Shaping a minibinder for an acyl carrier protein

The target is an acyl carrier protein from Actinomycetes, possibly a single domain of it: MYDQIKHLLVSAFHVDVAEVAPEASLEDLGLDSLDIVELAWALETELRVRITDDELAELQQVSAIVQLAQERAANVV

The starting design is a 68-residue minibinder: MSERERLLYLLDVAIRDYPAEAPDLIRIREEFLRRGDEEGRAFVRAELERMRDRFSPRVIRVLARAAA

Predicted complex (target, then binder):
């Protein structure tokens, strides 16, 4: 999941790959409120994970977002 | 969230965060609401092309993707 979100940030949001780290915040990566809304949409449509822009703005940290995305993307059995 | 709701939400965020562009974005939003989804998206795409040199590149990129 981390690699999928990292790839999405780099490819679709022009985030510098060197800046992406588990401890980085979306603000640190240069994403503003427009980017956060678009990221929520991309997570739902591309990765099939429902995380709202409000949740993304609250979490901020890449590691926290990855953890929540893993919990919500768990399709087992 | 529907594509229509997503575009309206993005327009609202852009109106708040880009005050220099807000008057034109407000007009675009009102015109979008008067149209159906396909016609509205086509109208927004046309307006973004017209405003390409006037709006911030981020506003153009994000809204154009949403209106695609």
């Amino acid at each position: 999941m981390y690699d999928q979100i990292k790839h999405l940030l780099v490819s679709a949001f022009h985030v510098d790959v060197a800046e992406v780290a588990p401890e980085a915040s979306l603000e640190d990566l240069g994403l503003d409120s427009l980017d956060i809304v678009e990221l929520a949409w991309a997570l739902e449509t591309e990765l099939r994970v429902r995380i709202t822009d409000d949740e993304l703005a609250e979490l901020q940290q890449v590691s926290a977002i990855v953890q929540l995305a893993q919990e919500r993307a768990a399709n087992v059995v | 969230m529907s594509e229509r709701e997503r575009l309206l939400y993005l327009l609202d965020v852009a109106i708040r965060d880009y005050p220099a562009e807000a008057p034109d974005l407000i007009r675009i939003r009102e015109e979008f609401l008067r149209r159906g989804d396909e016609e509205g998206r086509a109208f927004v795409r046309a307006e973004l092309e017209r405003m390409r040199d006037r709006f911030s590149p981020r506003v153009i990129r994000v809204l154009a993707r949403a209106a695609a």

The site is largely helical. The target's Leu34, Val37 and Trp41 offer hydrophobic surface, while its Asp32, Asp35, Glu38, Glu44, Asp53 and Asp54 make the neighbourhood acidic. Its Ser33 and the backbones of its Ala12 and Gly30 are available for hydrogen bonds. The binder meets this surface mainly with its first and fourth helices.

Each candidate makes one or more swaps in the parent sequence, meaning the best design up to that point. Every structure and every change in binding described here is computed, not measured.

Problem: Do R6E, Y9F and A14G together do anything to binding?

Solution: Yes, they are predicted to weaken it. In the parent's first helix, Arg6 lies against the target's Trp41, Tyr9 touches target Val37 and hydrogen-bonds to target Asp53, and Ala14 meets target Leu34. The swaps reverse a charge, remove a hydroxyl and put a flexible glycine in a helix. Any of these could hurt, and the candidate has no reliable bound structure to tell them apart.

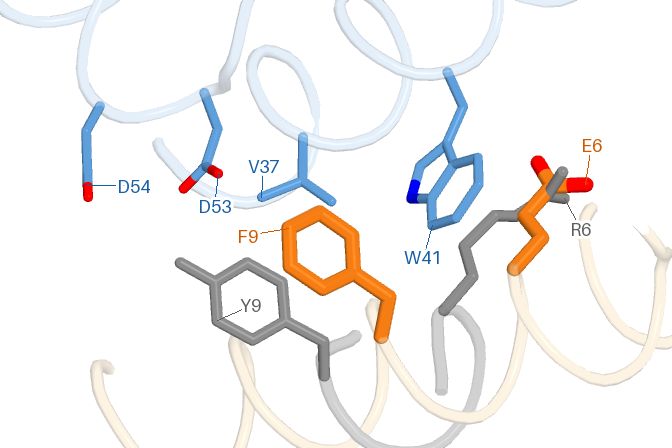
Binder swaps Y9F and R6E, with old side chains in gray and new ones in orange, near target Val37, Trp41, Asp53 and Asp54 in blue. Only one of the repeated predictions is pictured each time, with dashes for its possible hydrogen bonds; the discussion ignores those that don't recur across predictions.

Problem: Does combining Y18V, R58L and V59F weaken or strengthen the binder's grip?

Solution: It weakens the predicted grip. The parent's Tyr18, in a loop, hydrogen-bonds to target Asp32. In its fourth helix, Arg58 forms salt bridges with target Asp32 and Asp35, and Val59 grazes target Leu34. The candidate's placement is uncertain. Losing polar partners for those acids is a plausible cause, though no single swap can be blamed.

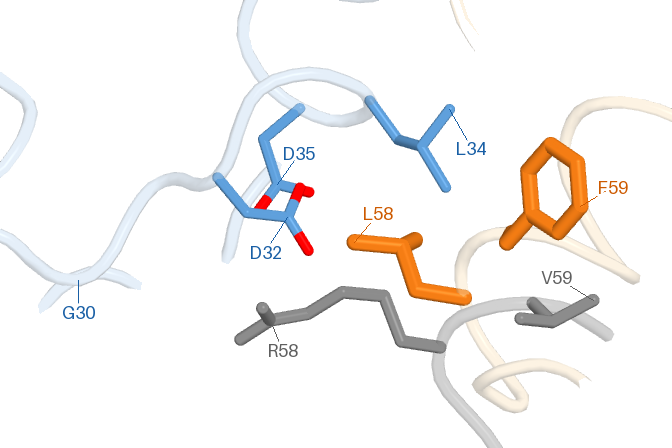
R58L and V59F beside target Gly30, Asp32, Leu34 and Asp35.

Problem: Would the Y18D candidate bind less well than the parent sequence?

Solution: Yes, it is expected to bind less well, and it finds no convincing position on the target. Besides bonding to target Asp32, the binder's Tyr18 rests against target Leu34. Aspartate probably gives up that hydrophobic contact while setting one negative charge beside another.

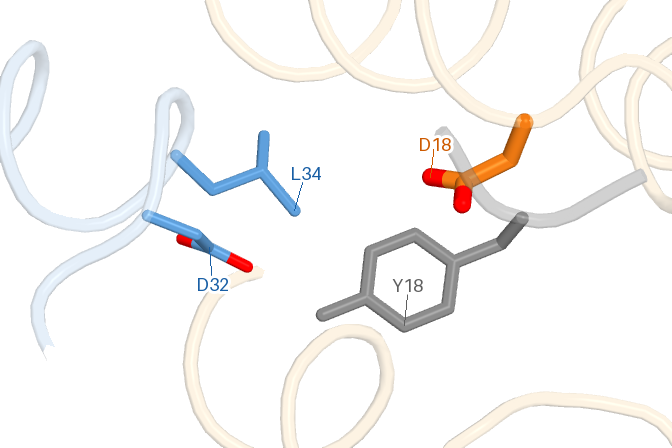
Y18D beside target Asp32 and Leu34.

Problem: How would you describe the impact of E3R on binding?

Solution: Positive, most likely, going by the prediction. Glu3, in the binder's first helix, only brushes target Trp41, and Arg3 makes no lasting contact, but the binder's Tyr9 and Leu10 now reach that tryptophan. Trading a negative charge for a positive one may suit the acidic target even without a salt bridge. E3R joins the parent sequence.

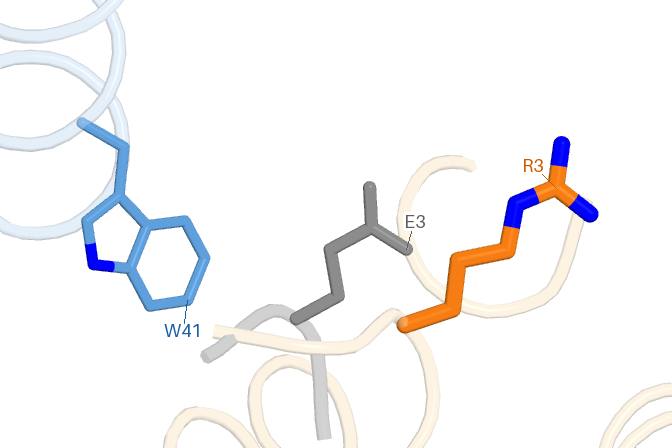
E3R with target Trp41.

Problem: If the A14K candidate were built, would it beat the parent sequence?

Solution: Probably not; it is predicted to fall far short. The binder's small Ala14 sits against target Leu34, and with lysine there no dependable complex emerges. A long, charged side chain probably fits poorly at such a close hydrophobic contact.

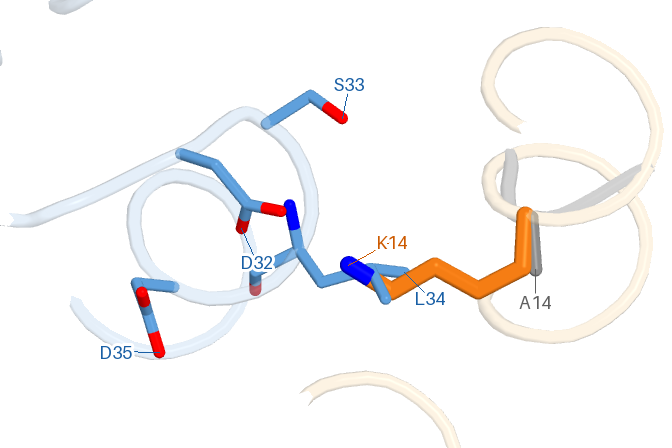
A14K, laid onto the parent's pose, with target Asp32, Ser33, Leu34 and Asp35.

Problem: Does A14D make any difference to binding?

Solution: Yes, it greatly weakens predicted binding, and the bound arrangement is again uncertain. Aspartate puts a charge where the binder's alanine meets target Leu34, near target Asp32. Since both charges fare badly, the position appears to need something small and nonpolar.

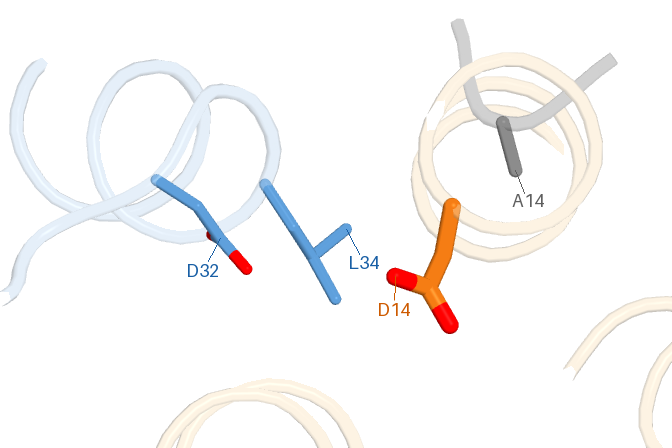
A14D next to target Asp32 and Leu34.

Problem: Do V13Q, A14L and R58E together loosen or tighten the grip?

Solution: They loosen the modelled grip severely, leaving no trustworthy placement. In the parent, Val13 touches target Ser33 and Leu34, Ala14 shares that leucine, and Arg58 pairs with target Asp32 and Asp35. Added polarity, crowding and charge repulsion are the respective suspects, but this candidate cannot separate them.

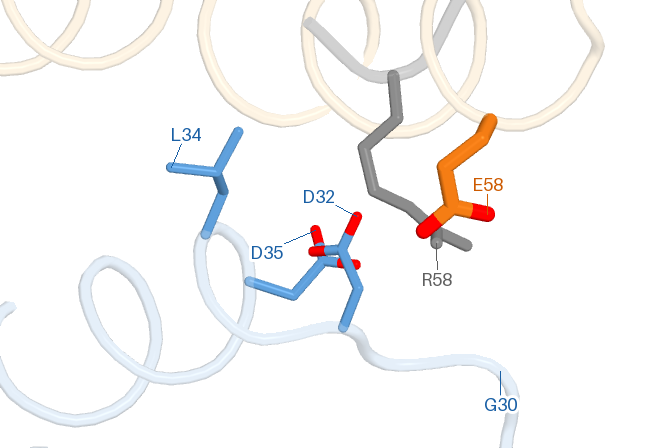
R58E among target Gly30, Asp32, Leu34 and Asp35.

Problem: Would the E39G candidate hold the target less well than the parent sequence?

Solution: No, it is predicted to bind about as well. Position 39 lies in the binder's third helix, where neither glutamate nor glycine keeps contact with the target. Removing a negative charge apparently does not help everywhere, and the swap is not kept.

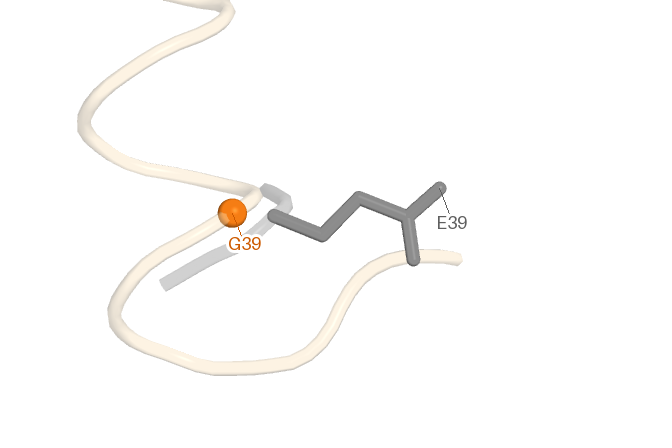
E39G, with no target residue close enough to draw.

Problem: What impact does R65Y have on binding?

Solution: Most likely a strongly negative one, as computed. Arg65, in the binder's fourth helix, forms a salt bridge with target Glu38. Tyrosine leans on target Trp41 instead, and the binder's Tyr9 loses its own contact with that ring. The new aromatic contact seems a poor exchange for the charge pair.

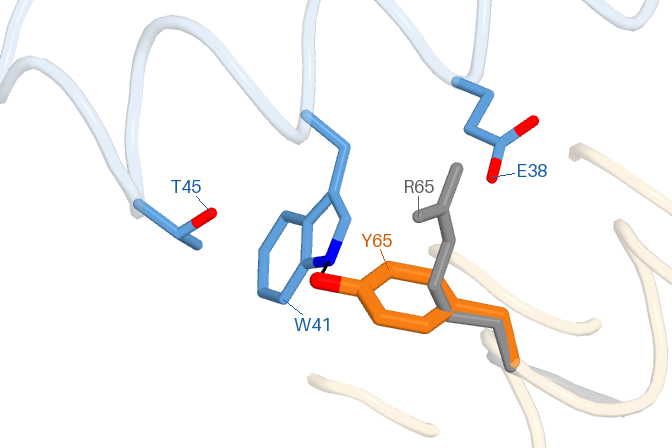
R65Y, with the old binder laid onto the new pose, near target Glu38, Trp41 and Thr45.

Problem: Assuming the R58M candidate were made, would it outdo the parent sequence?

Solution: Probably not; its predicted binding is far weaker, with no clear position on the target. The binder's Arg58 hydrogen-bonds to the backbone of target Gly30 and bridges target Asp32 and Asp35. Methionine is also long and flexible but can do neither, which suggests that arginine's charged tip is what counts.

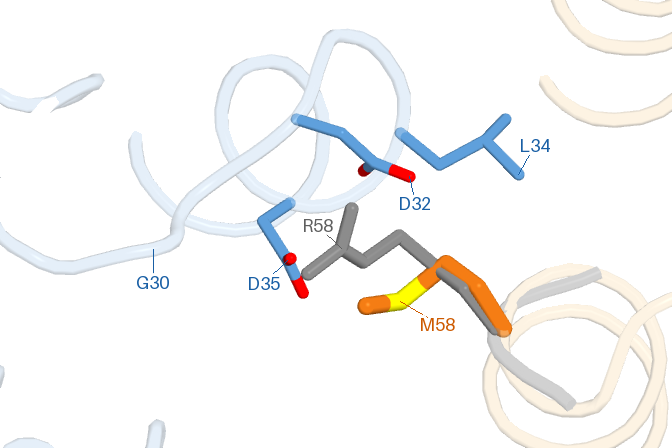
R58M beside target Gly30, Asp32, Leu34 and Asp35.

Problem: Does A68Q do anything to binding at all?

Solution: Yes, it strengthens predicted binding. This is the binder's last residue, and neither alanine nor glutamine has a lasting hold on the target, so the contacts do not explain the gain. The parent sequence now carries E3R and A68Q.

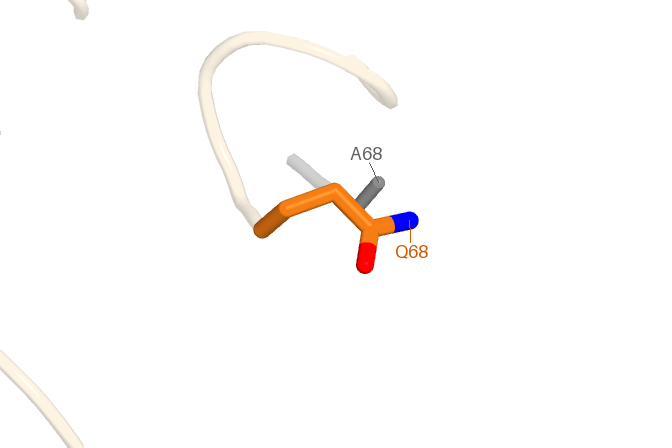
A68Q, with no target residue near enough to show.

Problem: Does R6F weaken or strengthen the binder's hold?

Solution: It weakens the computed hold. The binder's Arg6 lies on target Trp41, whereas phenylalanine also reaches target Val37 and Glu38. Other contacts appear, including binder Val13 with target Val37, but binder Leu10 leaves target Trp41 and binder Val62 leaves target Glu38. Those losses, or the missing positive charge, may outweigh the wider packing.

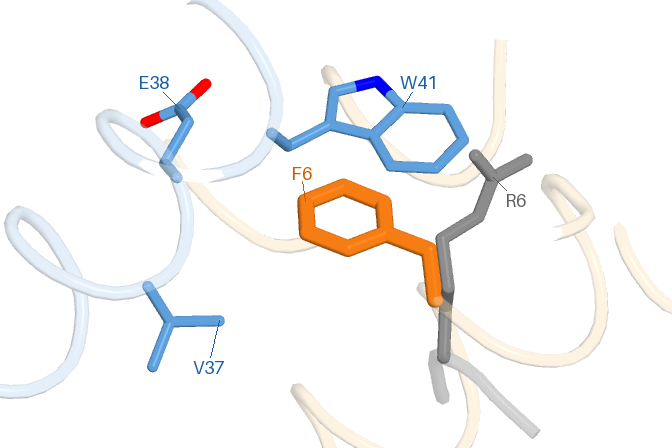
R6F with target Val37, Glu38 and Trp41.

Problem: Would the M1Q candidate bind less well than the parent sequence?

Solution: Yes, less well, according to the prediction. The binder's first residue, Met1, skims target Trp41, and glutamine keeps no contact there. That small hydrophobic touch may matter, though it is thin evidence for a cause.

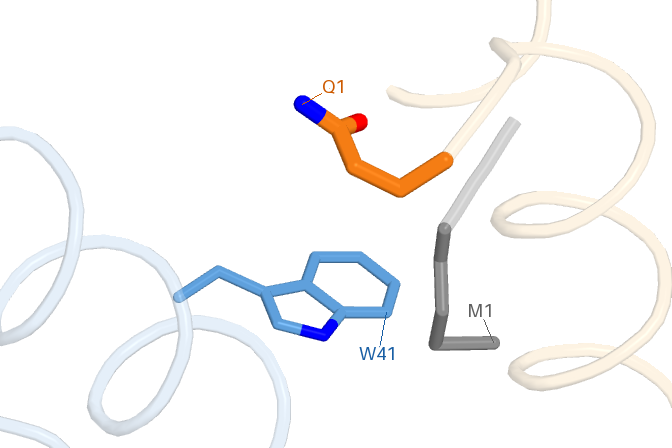
M1Q near target Trp41.

Problem: How would you sum up the effect of R4E on binding?

Solution: Most likely negative, as modelled. Neither side chain at this first-helix position holds on to the target, and binder Met1 actually gains contact with target Trp41. Longer-range repulsion from the acidic target could be responsible, mirroring the result for E3R.

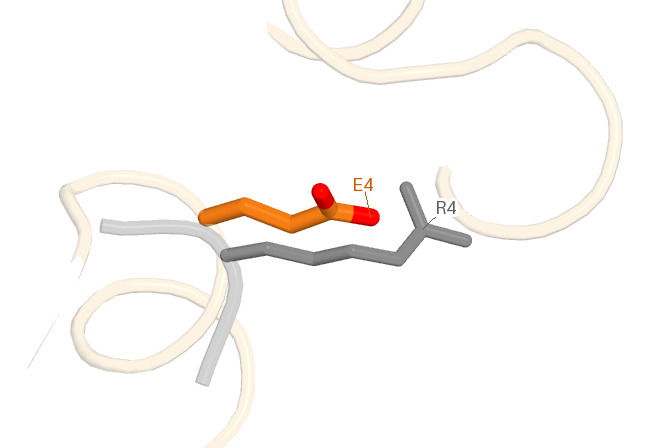
R4E, with no target residue within drawing range.

Problem: If the R6L candidate were built, would it bind better than the parent sequence?

Solution: Probably not; it is expected to fall far behind. Leucine, like the binder's Arg6, touches target Trp41. Binder Leu10 loses that ring, while binder Arg65 gains contact with target Ala12 and Glu38. Lost positive charge may again contribute, but the contacts do not account for so large a drop.

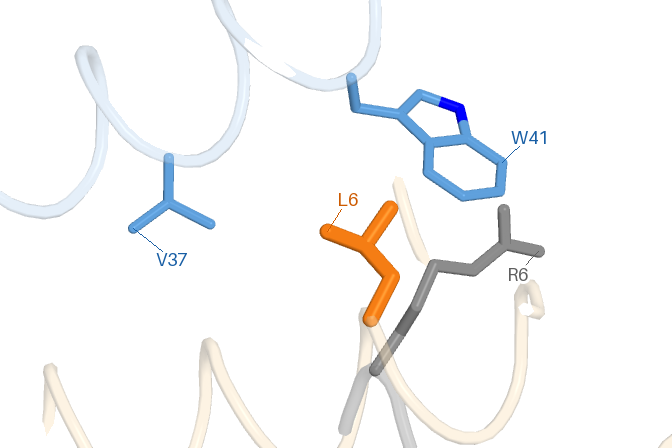
R6L with target Val37 and Trp41.

Problem: Do M1Q, G36P and M51H together change binding at all?

Solution: Yes, they weaken it in the prediction. The binder's light touch between Met1 and target Trp41 disappears. Its positions 36, in a loop, and 51, in the third helix, have no stable target contact before or after. M1Q is unfavorable alone, so the part played by the other swaps is unclear.

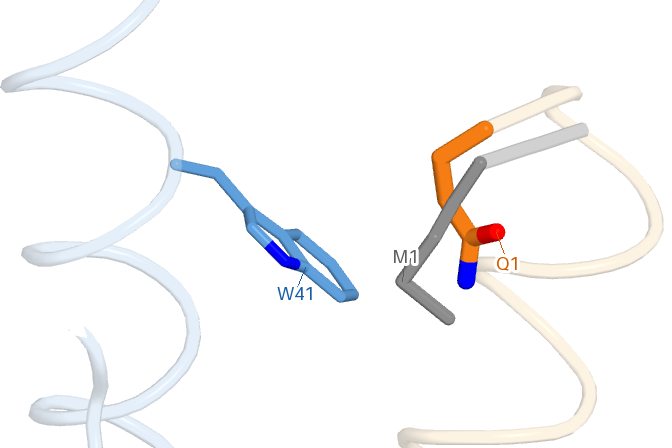
M1Q beside target Trp41.

Problem: Does combining M1Q, R6F and Y9R weaken or strengthen the grip?

Solution: It strengthens the predicted grip. Where the binder's Tyr9 hydrogen-bonds to target Asp53, Arg9 forms salt bridges with target Asp53 and Asp54 and still touches target Val37. Binder Phe6 spreads from target Trp41 across Val37 and Glu38, while binder Gln1 settles on Trp41 and makes a backbone hydrogen bond to target Glu44. The binder's Arg3 also gains contact with the tryptophan as its Leu10 loses it, and its Val13 reaches target Val37.

M1Q and R6F each hurt this same parent alone, so context matters. Perhaps Arg9 restores, in a better place, the positive charge lost at position 6, but Y9R is not tested alone and the credit belongs to the set. All three swaps enter the parent sequence.

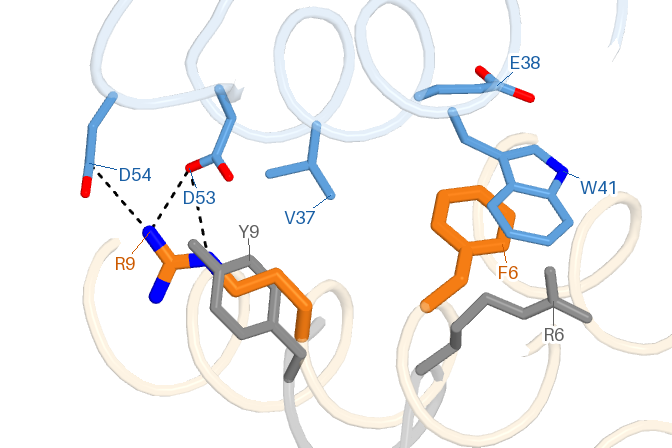
Y9R and R6F with target Val37, Glu38, Trp41, Asp53 and Asp54.

Problem: Would the F6W candidate bind less well than this parent sequence?

Solution: Yes, weaker binding is predicted. The binder's Phe6 spans target Val37, Glu38 and Trp41, but tryptophan retains only the last of these. The larger ring probably cannot settle into the same space.

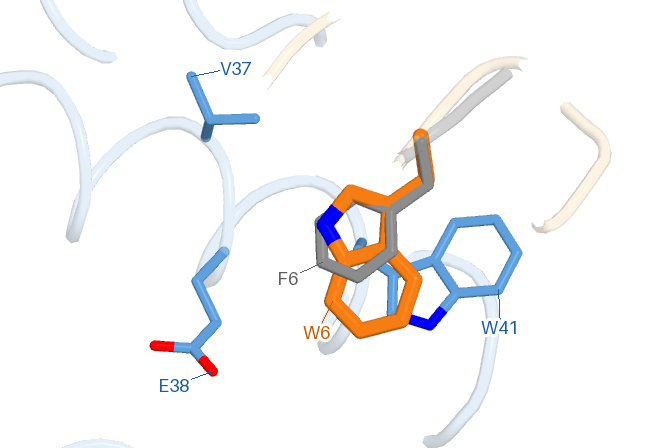
F6W against target Val37, Glu38 and Trp41.

Problem: What is the combined impact of G36P, D37P and A66V on binding?

Solution: Strongly negative, most likely, by the prediction. Unlike alanine, Val66 in the binder's fourth helix reaches target Trp41. Binder Gln1 loses that ring, and binder Phe6 shifts from target Val37 and Glu38 to target Ala40 and Glu44. The binder's positions 36 and 37 stay off the interface, but adjacent prolines could strain the start of its third helix. Either strain or crowding might explain the result.

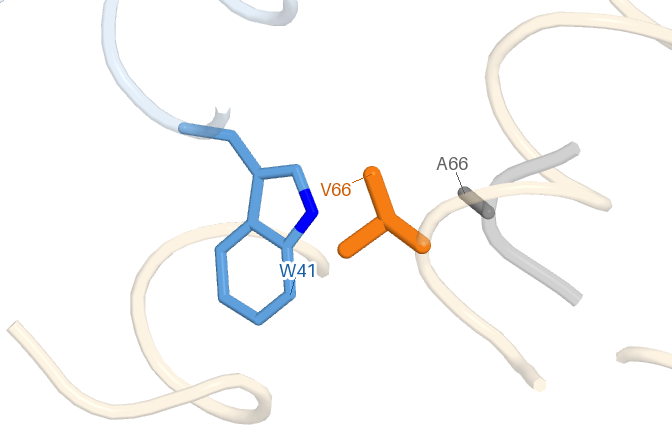
A66V beside target Trp41.

The best design overall carries M1Q, E3R, R6F, Y9R and A68Q. It has a confidently modelled interface and is predicted to bind far better than the starting design: QSRREFLLRLLDVAIRDYPAEAPDLIRIREEFLRRGDEEGRAFVRAELERMRDRFSPRVIRVLARAAQ

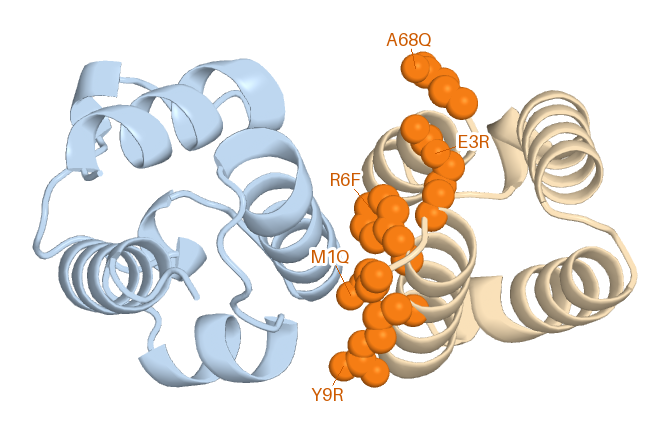
The final complex, with the target in pale blue, the binder in pale orange and side chains that differ from the start as orange spheres.

For this target, the predictions favor close hydrophobic packing bordered by arginines. On the binder, Leu10, Val13, Ala14 and Val62 cover the target's Leu34 and Val37, with position 14 best left as alanine. The binder's Tyr18 combines packing with a hydrogen bond to target Asp32, and its Asp17 bonds to target Ser33. The strongest cases for positive charge are binder Arg58, facing target Asp32 and Asp35, and binder Arg65, facing target Glu38. Binder Arg61 also pairs with Asp35.

Along the start of the binder, the predictions favor arginine over glutamate at positions 3 and 4. They favor Gln1, Phe6 and Arg9 as a set, with the first two on target Trp41 and the arginine reaching target Asp53 and Asp54. Glutamine at binder position 68 helps for no visible reason. They argue against giving the binder a charge at position 14, an acid at 18, an uncharged replacement at 58 or 65, or leucine or tryptophan at 6.